The target was a type II toxin-antitoxin system ParD family antitoxin from an unclassified Brevundimonas, possibly just one domain of it.

Target sequence: MTQFRLHPVEQAFALAKTGQYRSRSEIARAMEKSGYTMADVNQLEGTSLTRQLNGLCRAAQADMAKTAA

Starting nanobody: QVQLQESGGGLVQAGGSLRLSCAASGRTFSIALMGWFRQAPGKEREFVAAITLLLGRTNYADSVKGRFTISRDNAKNTVYLQMNSLKPEDTAVYYCAARVMLRSGSYAIYWGQGTQVTVSS

The two are predicted to dock like this:
Amino acid sequence: MTQFRLHPVEQAFALAKTGQYRSRSEIARAMEKSGYTMADVNQLEGTSLTRQLNGLCRAAQADMAKTAA
Amino acid sequence: QVQLQESGGGLVQAGGSLRLSCAASGRTFSIALMGWFRQAPGKEREFVAAITLLLGRTNYADSVKGRFTISRDNAKNTVYLQMNSLKPEDTAVYYCAARVMLRSGSYAIYWGQGTQVTVSS
């Protein structure tokens, strides 16, 4: 089933949109627990990608807070 | 939650072509990727091809690279498998699969009923 999964960057974006994670670092840890390698997770490094992922995390959590009220 | 309906299987001579379709219905918004597996009699189900629905990234088993092409139509929630240069060893039941992202961040896999592809020599 290794070939039937998202590319690491796609997986990170999908996780950010769930609202379950606060940052790229939390996403990276979750991905390692689910079988992504360190090489996979290292693809998330970079200033631009970190900014995008953290922004998505914040937006998704804000949306969850609105629906939970 | 998600239902998958395959079509396009049948009998074809070696060297021929077939196009399989898989239409998804139900909670299709949550589908992260779709793909095809196949199972020949007496063999384990094996991966054939996958496509991610947001970015369109594709992945293929070595045995089909260069002969099979997976594609998608997001408006119809449908993926296609174009199978060219078919060989008798491609004979199998082909199953559509969808990996659905749950709110927990985990995945569930949904399977279609399968469609028979038979390649005669």

The site comprised the target's N-terminal loop from Met1 to His7, the helical stretch from Val9 to Thr18, and Gln20 in the loop beyond. Numbering is sequential along each chain rather than by an antibody scheme, and all mutations were in the nanobody. Every structure and binding outcome here was computed, not measured. The starting design, the first incumbent, could not be placed reliably on the target.

## Trial 1

Glycine 35 to leucine (CDR1) and leucine 54 to valine (CDR2) left predicted binding about unchanged. Leu35 made no consistent target contact. Val54 lay against target Glu10 and Phe13, its backbone hydrogen-bonding to Glu10, but the starting design remained the incumbent.

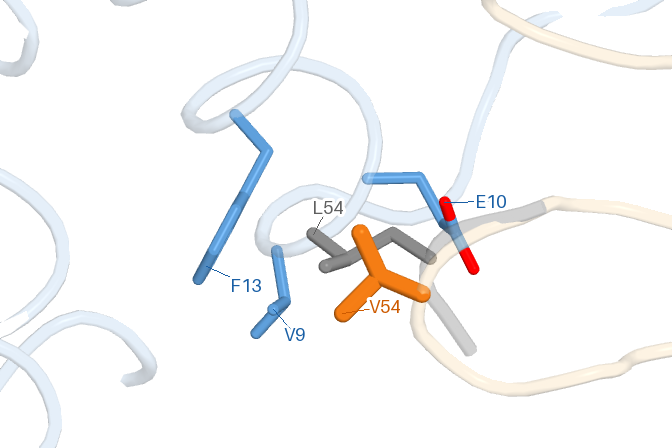
Leucine 54 to valine near target Val9, Glu10 and Phe13, with the old binder overlaid on the new pose (old side chain gray, new orange, target blue). Dashes in these pictures mark polar contacts in a single prediction; some don't hold up in repeat predictions, and the text doesn't count them.

## Trial 2

Leucine 55 to glycine (CDR2) with methionine 101 to arginine (CDR3) ranked worse. The pair removed one hydrophobic side chain and swapped another for a charged one. Neither design had a dependable pose, so contacts could not explain the loss.

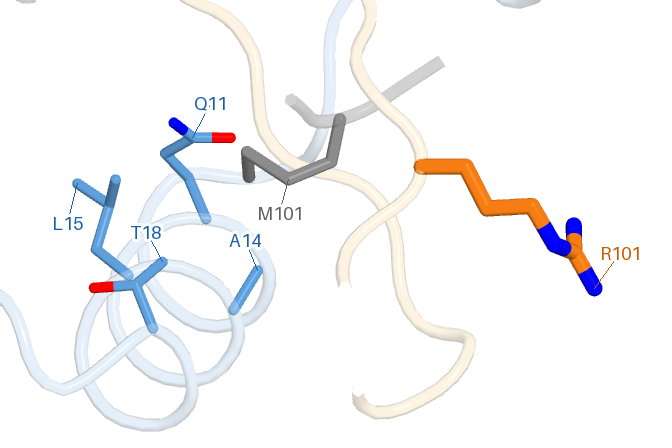
Methionine 101 to arginine near target Gln11, Ala14, Leu15 and Thr18.

## Trial 3

Serine 104 to lysine and glycine 105 to serine, both in CDR3, came out behind in the prediction. Placement stayed uncertain. Losing glycine may have restricted the loop's shape, though the added charge could equally have mattered.

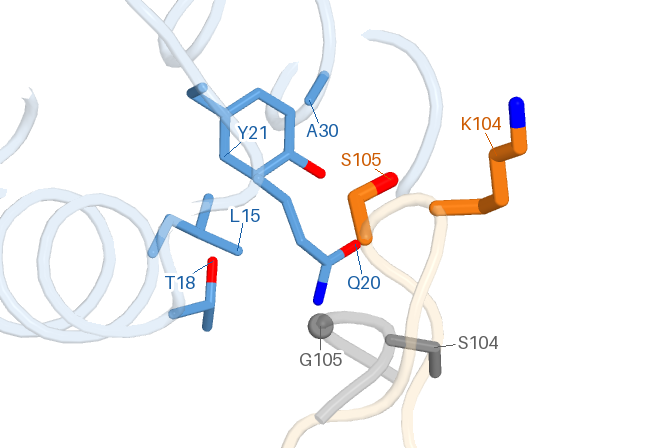
Serine 104 to lysine and glycine 105 to serine near target Thr18, Gln20 and Tyr21.

## Trial 4

With alanine 32 to tryptophan (CDR1) and leucine 55 to arginine (CDR2), predicted binding was reduced. One mutation added much bulk and the other a positive charge, but no trustworthy contacts emerged to implicate either.

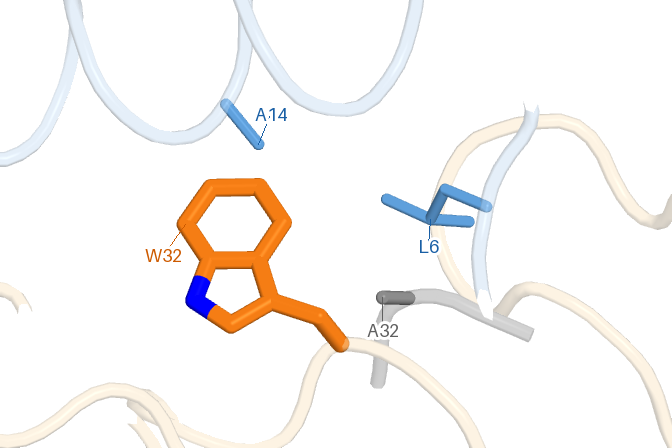
Alanine 32 to tryptophan near target Leu6 and Ala14.

## Trial 5

Methionine 34 to lysine (CDR1) plus glycine 105 to serine (CDR3) ranked worse. The pose was unresolved. The methionine's position usually faces a nanobody's core, where a charge would be expected to fit poorly.

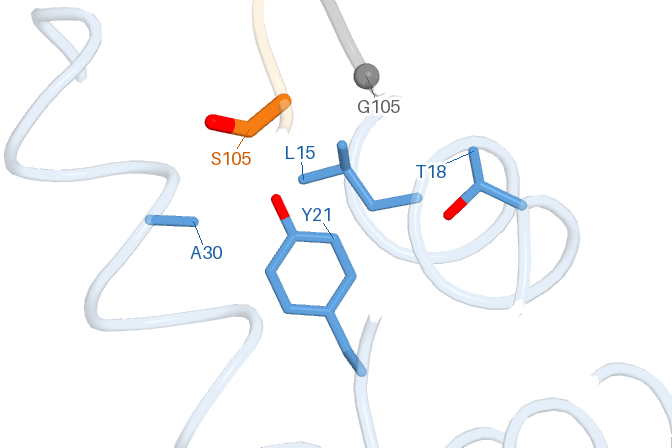
Glycine 105 to serine near target Leu15, Thr18 and Tyr21.

## Trial 6

Leucine 33 to aspartate (CDR1) and leucine 55 to glycine (CDR2) came out behind in the prediction. Both reduced the loops' hydrophobic surface, although without a credible pose neither could be tied to a lost contact.

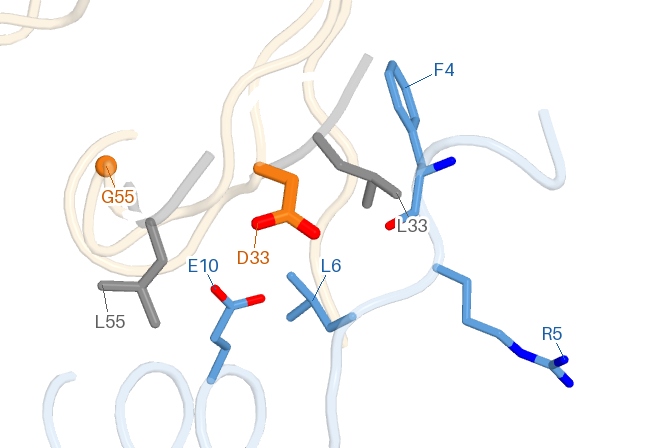
Leucine 33 to aspartate and leucine 55 to glycine near target Phe4, Arg5, Leu6 and Glu10.

## Trial 7

Threonine 52 to arginine and asparagine 59 to tyrosine reduced predicted binding. Both enlarged small polar side chains in CDR2. The variant found no settled position on the target, leaving the cause open.

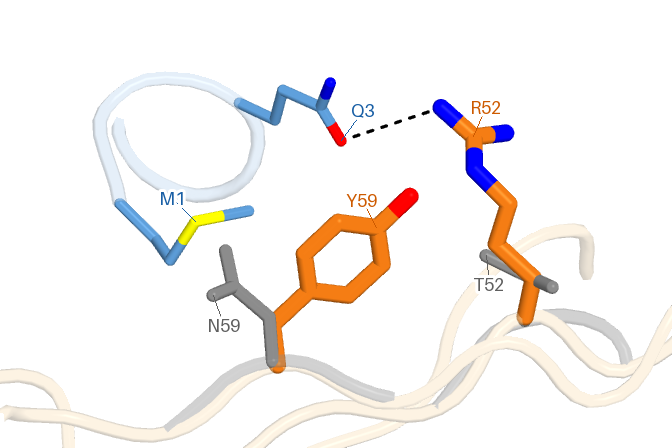
Threonine 52 to arginine and asparagine 59 to tyrosine near target Met1 and Gln3, with the old binder overlaid on the new pose.

## Trial 8

The variant carrying arginine 57 to asparagine (CDR2) and alanine 98 to tryptophan (CDR3) ranked worse. Tryptophan may have crowded the base of CDR3, but the pose was too uncertain to tell.

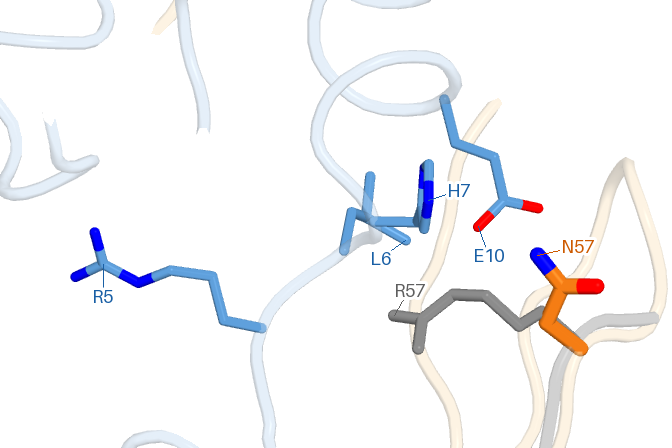
Arginine 57 to asparagine near target Arg5, His7 and Glu10.

## Trial 9

After leucine 33 to phenylalanine (CDR1) and methionine 101 to tryptophan (CDR3), predicted binding was reduced. Exchanging flexible hydrophobic side chains for larger rings produced no interface firm enough to interpret.

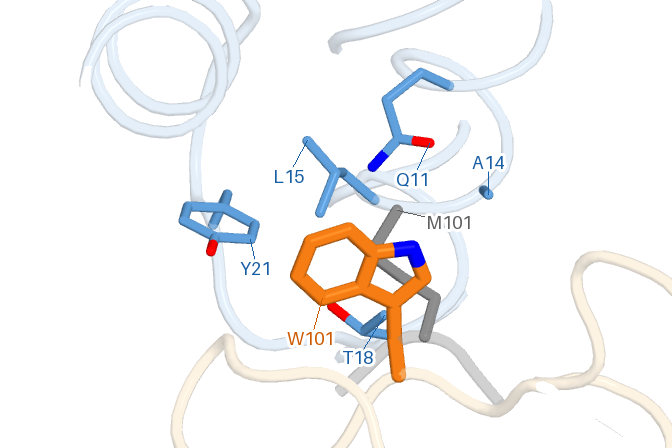
Methionine 101 to tryptophan near target Ala14, Leu15 and Thr18, with the old binder overlaid on the new pose.

## Trial 10

Leucine 55 to histidine (CDR2) with arginine 99 to isoleucine (CDR3) came out behind in the prediction. Position 55 became more polar, and position 99 lost its charge and side-chain hydrogen-bond donors. No reliable contacts were available to explain the result.

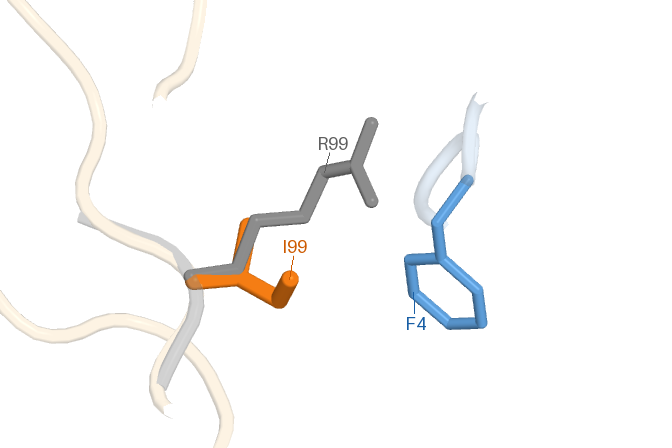
Arginine 99 to isoleucine near target Phe4, with the old binder overlaid on the new pose.

## Trial 11

Leucine 33 to phenylalanine (CDR1) and glycine 56 to aspartate (CDR2) ranked about level with the incumbent. Phe33 nestled among target Met1, Phe4 and Leu6, a plausible hydrophobic match, while Asp56 only grazed the like-charged target Glu10. The starting design was kept.

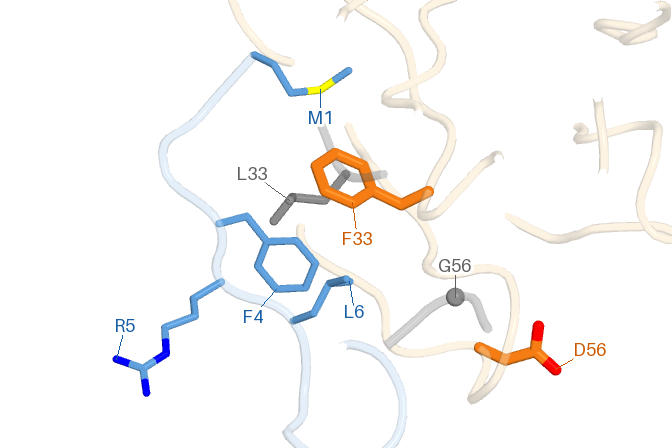
Leucine 33 to phenylalanine and glycine 56 to aspartate, with target Met1, Phe4, Arg5 and Leu6.

## Trial 12

Glycine 35 to aspartate (CDR1) and arginine 57 to proline (CDR2) ranked worse. A partly buried charge or a constrained backbone could have been responsible, but the ill-defined pose supported neither idea over the other.

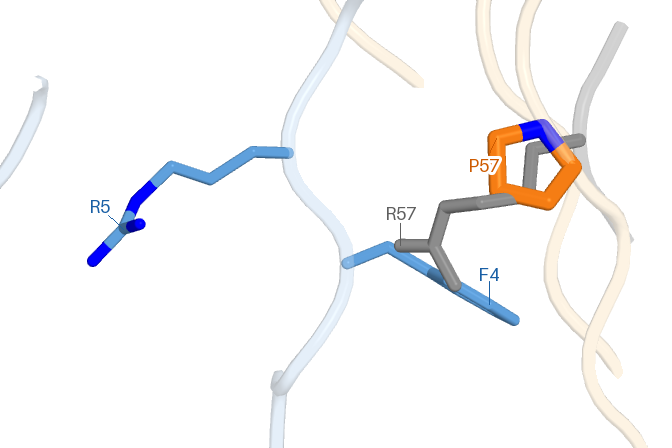
Arginine 57 to proline near target Phe4 and Arg5, with the old binder overlaid on the new pose.

## Trial 13

Phenylalanine 29 to serine (CDR1) with isoleucine 109 to leucine (CDR3) improved predicted binding. Where the starting design had no dependable pose, Leu109 now rested against target Met1 and Phe4, hydrophobic partners that suit leucine. Ser29 made no lasting target contact, yet could have acted through the shape of CDR1, so neither mutation could be credited alone. Both were carried forward in the new incumbent.

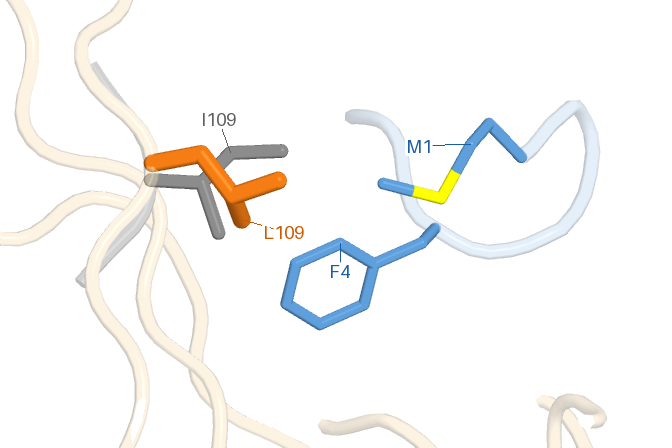
Isoleucine 109 to leucine near target Met1 and Phe4.

## Trial 14

Leucine 33 to aspartate (CDR1) and leucine 55 to threonine (CDR2) ranked far worse. In the incumbent, Leu33 had leaned on target Phe4 and Arg5, and Leu55 on target Glu10. The variant lost its defined pose. Leucine may have covered the carbon portion of Glu10 better than the shorter threonine could, though the two mutations were not separated.

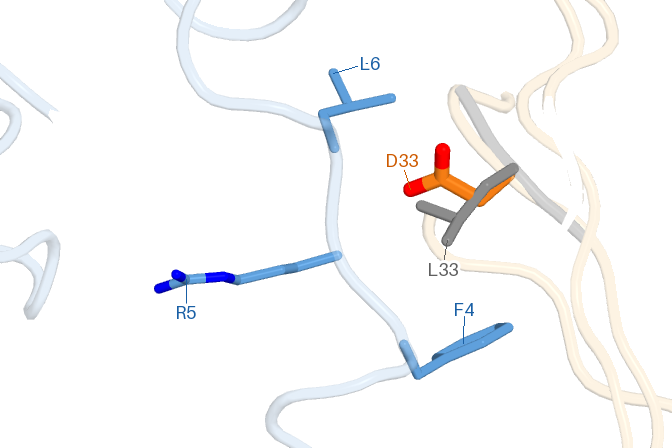
Leucine 33 to aspartate near target Phe4, Arg5 and Leu6, with the variant overlaid on the earlier pose.

## Trial 15

With glycine 35 to methionine (CDR1) and arginine 57 to tyrosine (CDR2), predicted binding was reduced. Gly35 had just brushed target Phe4, while Arg57 had lain against target His7 and Glu10. The variant could not be placed with confidence. Methionine may have crowded Phe4, or tyrosine may have forfeited a useful positive charge near Glu10.

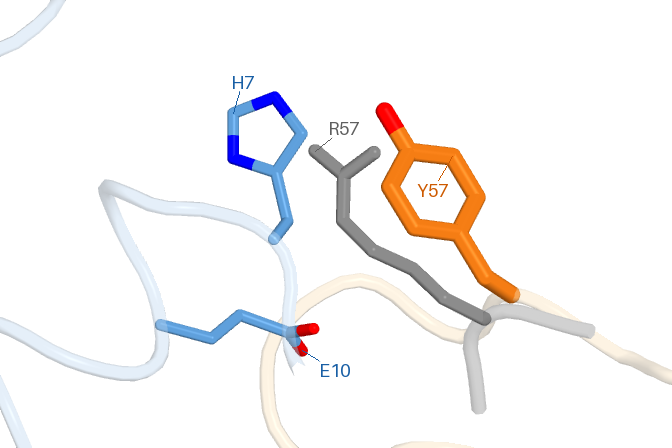
Arginine 57 to tyrosine near target His7 and Glu10.

## Trial 16

Leucine 33 to aspartate (CDR1) with leucine 102 to glutamate (CDR3) came out far ahead in the prediction. Leu33 had contacted target Phe4 and Arg5, whereas Asp33 met target Met1. Leu102 had made no steady contact, and Glu102 only skimmed target Thr18.

The interface also shifted elsewhere. Binder Ala50 switched from target Phe4 to Met1, and binder Leu54 gained contact with target Glu10 and Phe13. Framework Phe37 lost target Phe4, and framework Phe47 lost target Gln3. This rearrangement may have mattered more than the mutated residues' own contacts, which hardly explained so large a gain.

Asp33 had also appeared in trials 6 and 14, both of which replaced Leu55, so its effect seemed to depend on the accompanying changes. Asp33 and Glu102 joined Ser29 and Leu109 in the new incumbent.

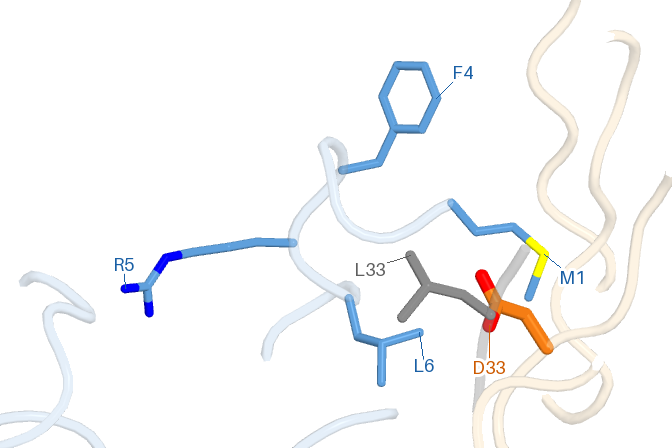
Leucine 33 to aspartate near target Met1, Phe4, Arg5 and Leu6.

## Trial 17

Arginine 99 to leucine and tyrosine 107 to serine, both in CDR3, greatly reduced predicted binding. Arg99 had hydrogen-bonded to the backbone of target Met1 and Phe4 while lying against Met1 and Leu6. Tyr107 had contacted target Leu6 and Gln11 and hydrogen-bonded to Gln11. The variant had no reliable pose, plausibly because leucine's side chain cannot hydrogen-bond and serine lacks tyrosine's reach and ring.

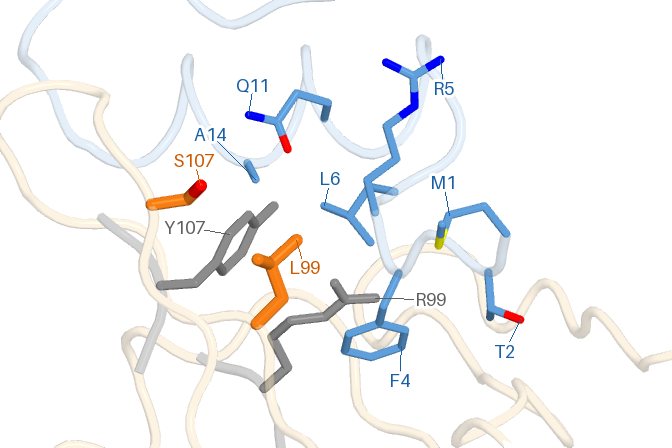
Arginine 99 to leucine and tyrosine 107 to serine near target Met1, Phe4, Leu6 and Gln11.

## Trial 18

Glycine 56 to serine (CDR2) with tyrosine 107 to lysine (CDR3) ranked far worse. Gly56 had been in only marginal contact with target Glu10, whereas Tyr107 had engaged target Leu6 and Gln11. The pose again became uncertain. Lysine offers length but no flat ring to set against Leu6, which may explain the loss, although Ser56 could have contributed.

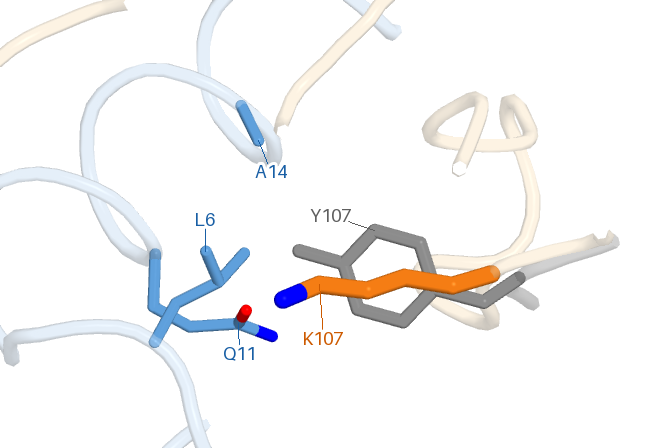
Tyrosine 107 to lysine near target Leu6, Gln11 and Ala14, with the variant overlaid on the earlier pose.

## The final design

The best design was the trial 16 incumbent, carrying Ser29, Asp33, Glu102 and Leu109. It ranked far better than the start, and its interface was predicted with moderate confidence.

Final sequence: QVQLQESGGGLVQAGGSLRLSCAASGRTSSIADMGWFRQAPGKEREFVAAITLLLGRTNYADSVKGRFTISRDNAKNTVYLQMNSLKPEDTAVYYCAARVMERSGSYALYWGQGTQVTVSS

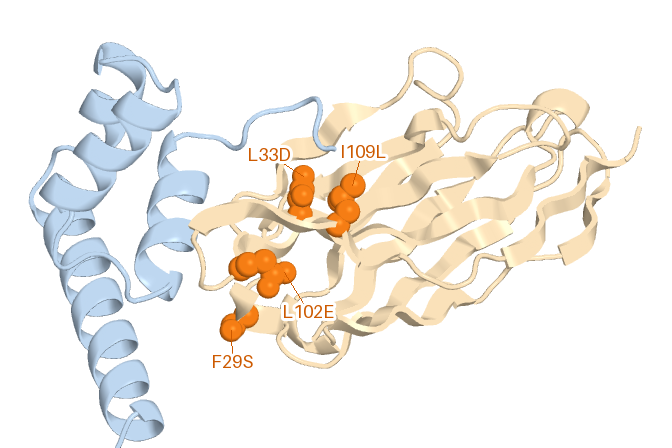
The final complex, with the target pale blue, the binder pale orange and side chains differing from the start as orange spheres.

## What the target wanted

The predictions favored a largely hydrophobic surface around the target's N-terminal loop, supported by hydrogen bonds. Target Met1 met binder Asp33, Phe37, Phe47 and Ala50, while target Phe4 met binder Phe47 and Asn59. Binder Ala32 touched target Leu6, and binder Leu109 now touched target Thr2. Long side chains combining packing with hydrogen bonding appeared central: binder Arg99 for the loop's backbone, and binder Tyr107 for target Leu6 and Gln11.

Along the helix, the predictions favored aliphatic side chains: binder Leu54 against target Val9, Glu10 and Phe13, Leu55 against His7 and Glu10, and Met101 against Ala14, Leu15 and Thr18. Target Glu10 hydrogen-bonded with binder Thr52 and the Leu55 backbone, and binder Arg57 flanked target His7. The backbone of binder Arg103 and Ser104 hydrogen-bonded to target Gln20.

The predictions argued against replacing binder Leu55, Arg57, Arg99, Met101 or Tyr107, since every variant that did so ranked worse. Mutations always came in pairs, however, so these preferences remained inferences, and the acidic residues at 33 and 102 were favored only as a pair, alongside Ser29 and Leu109.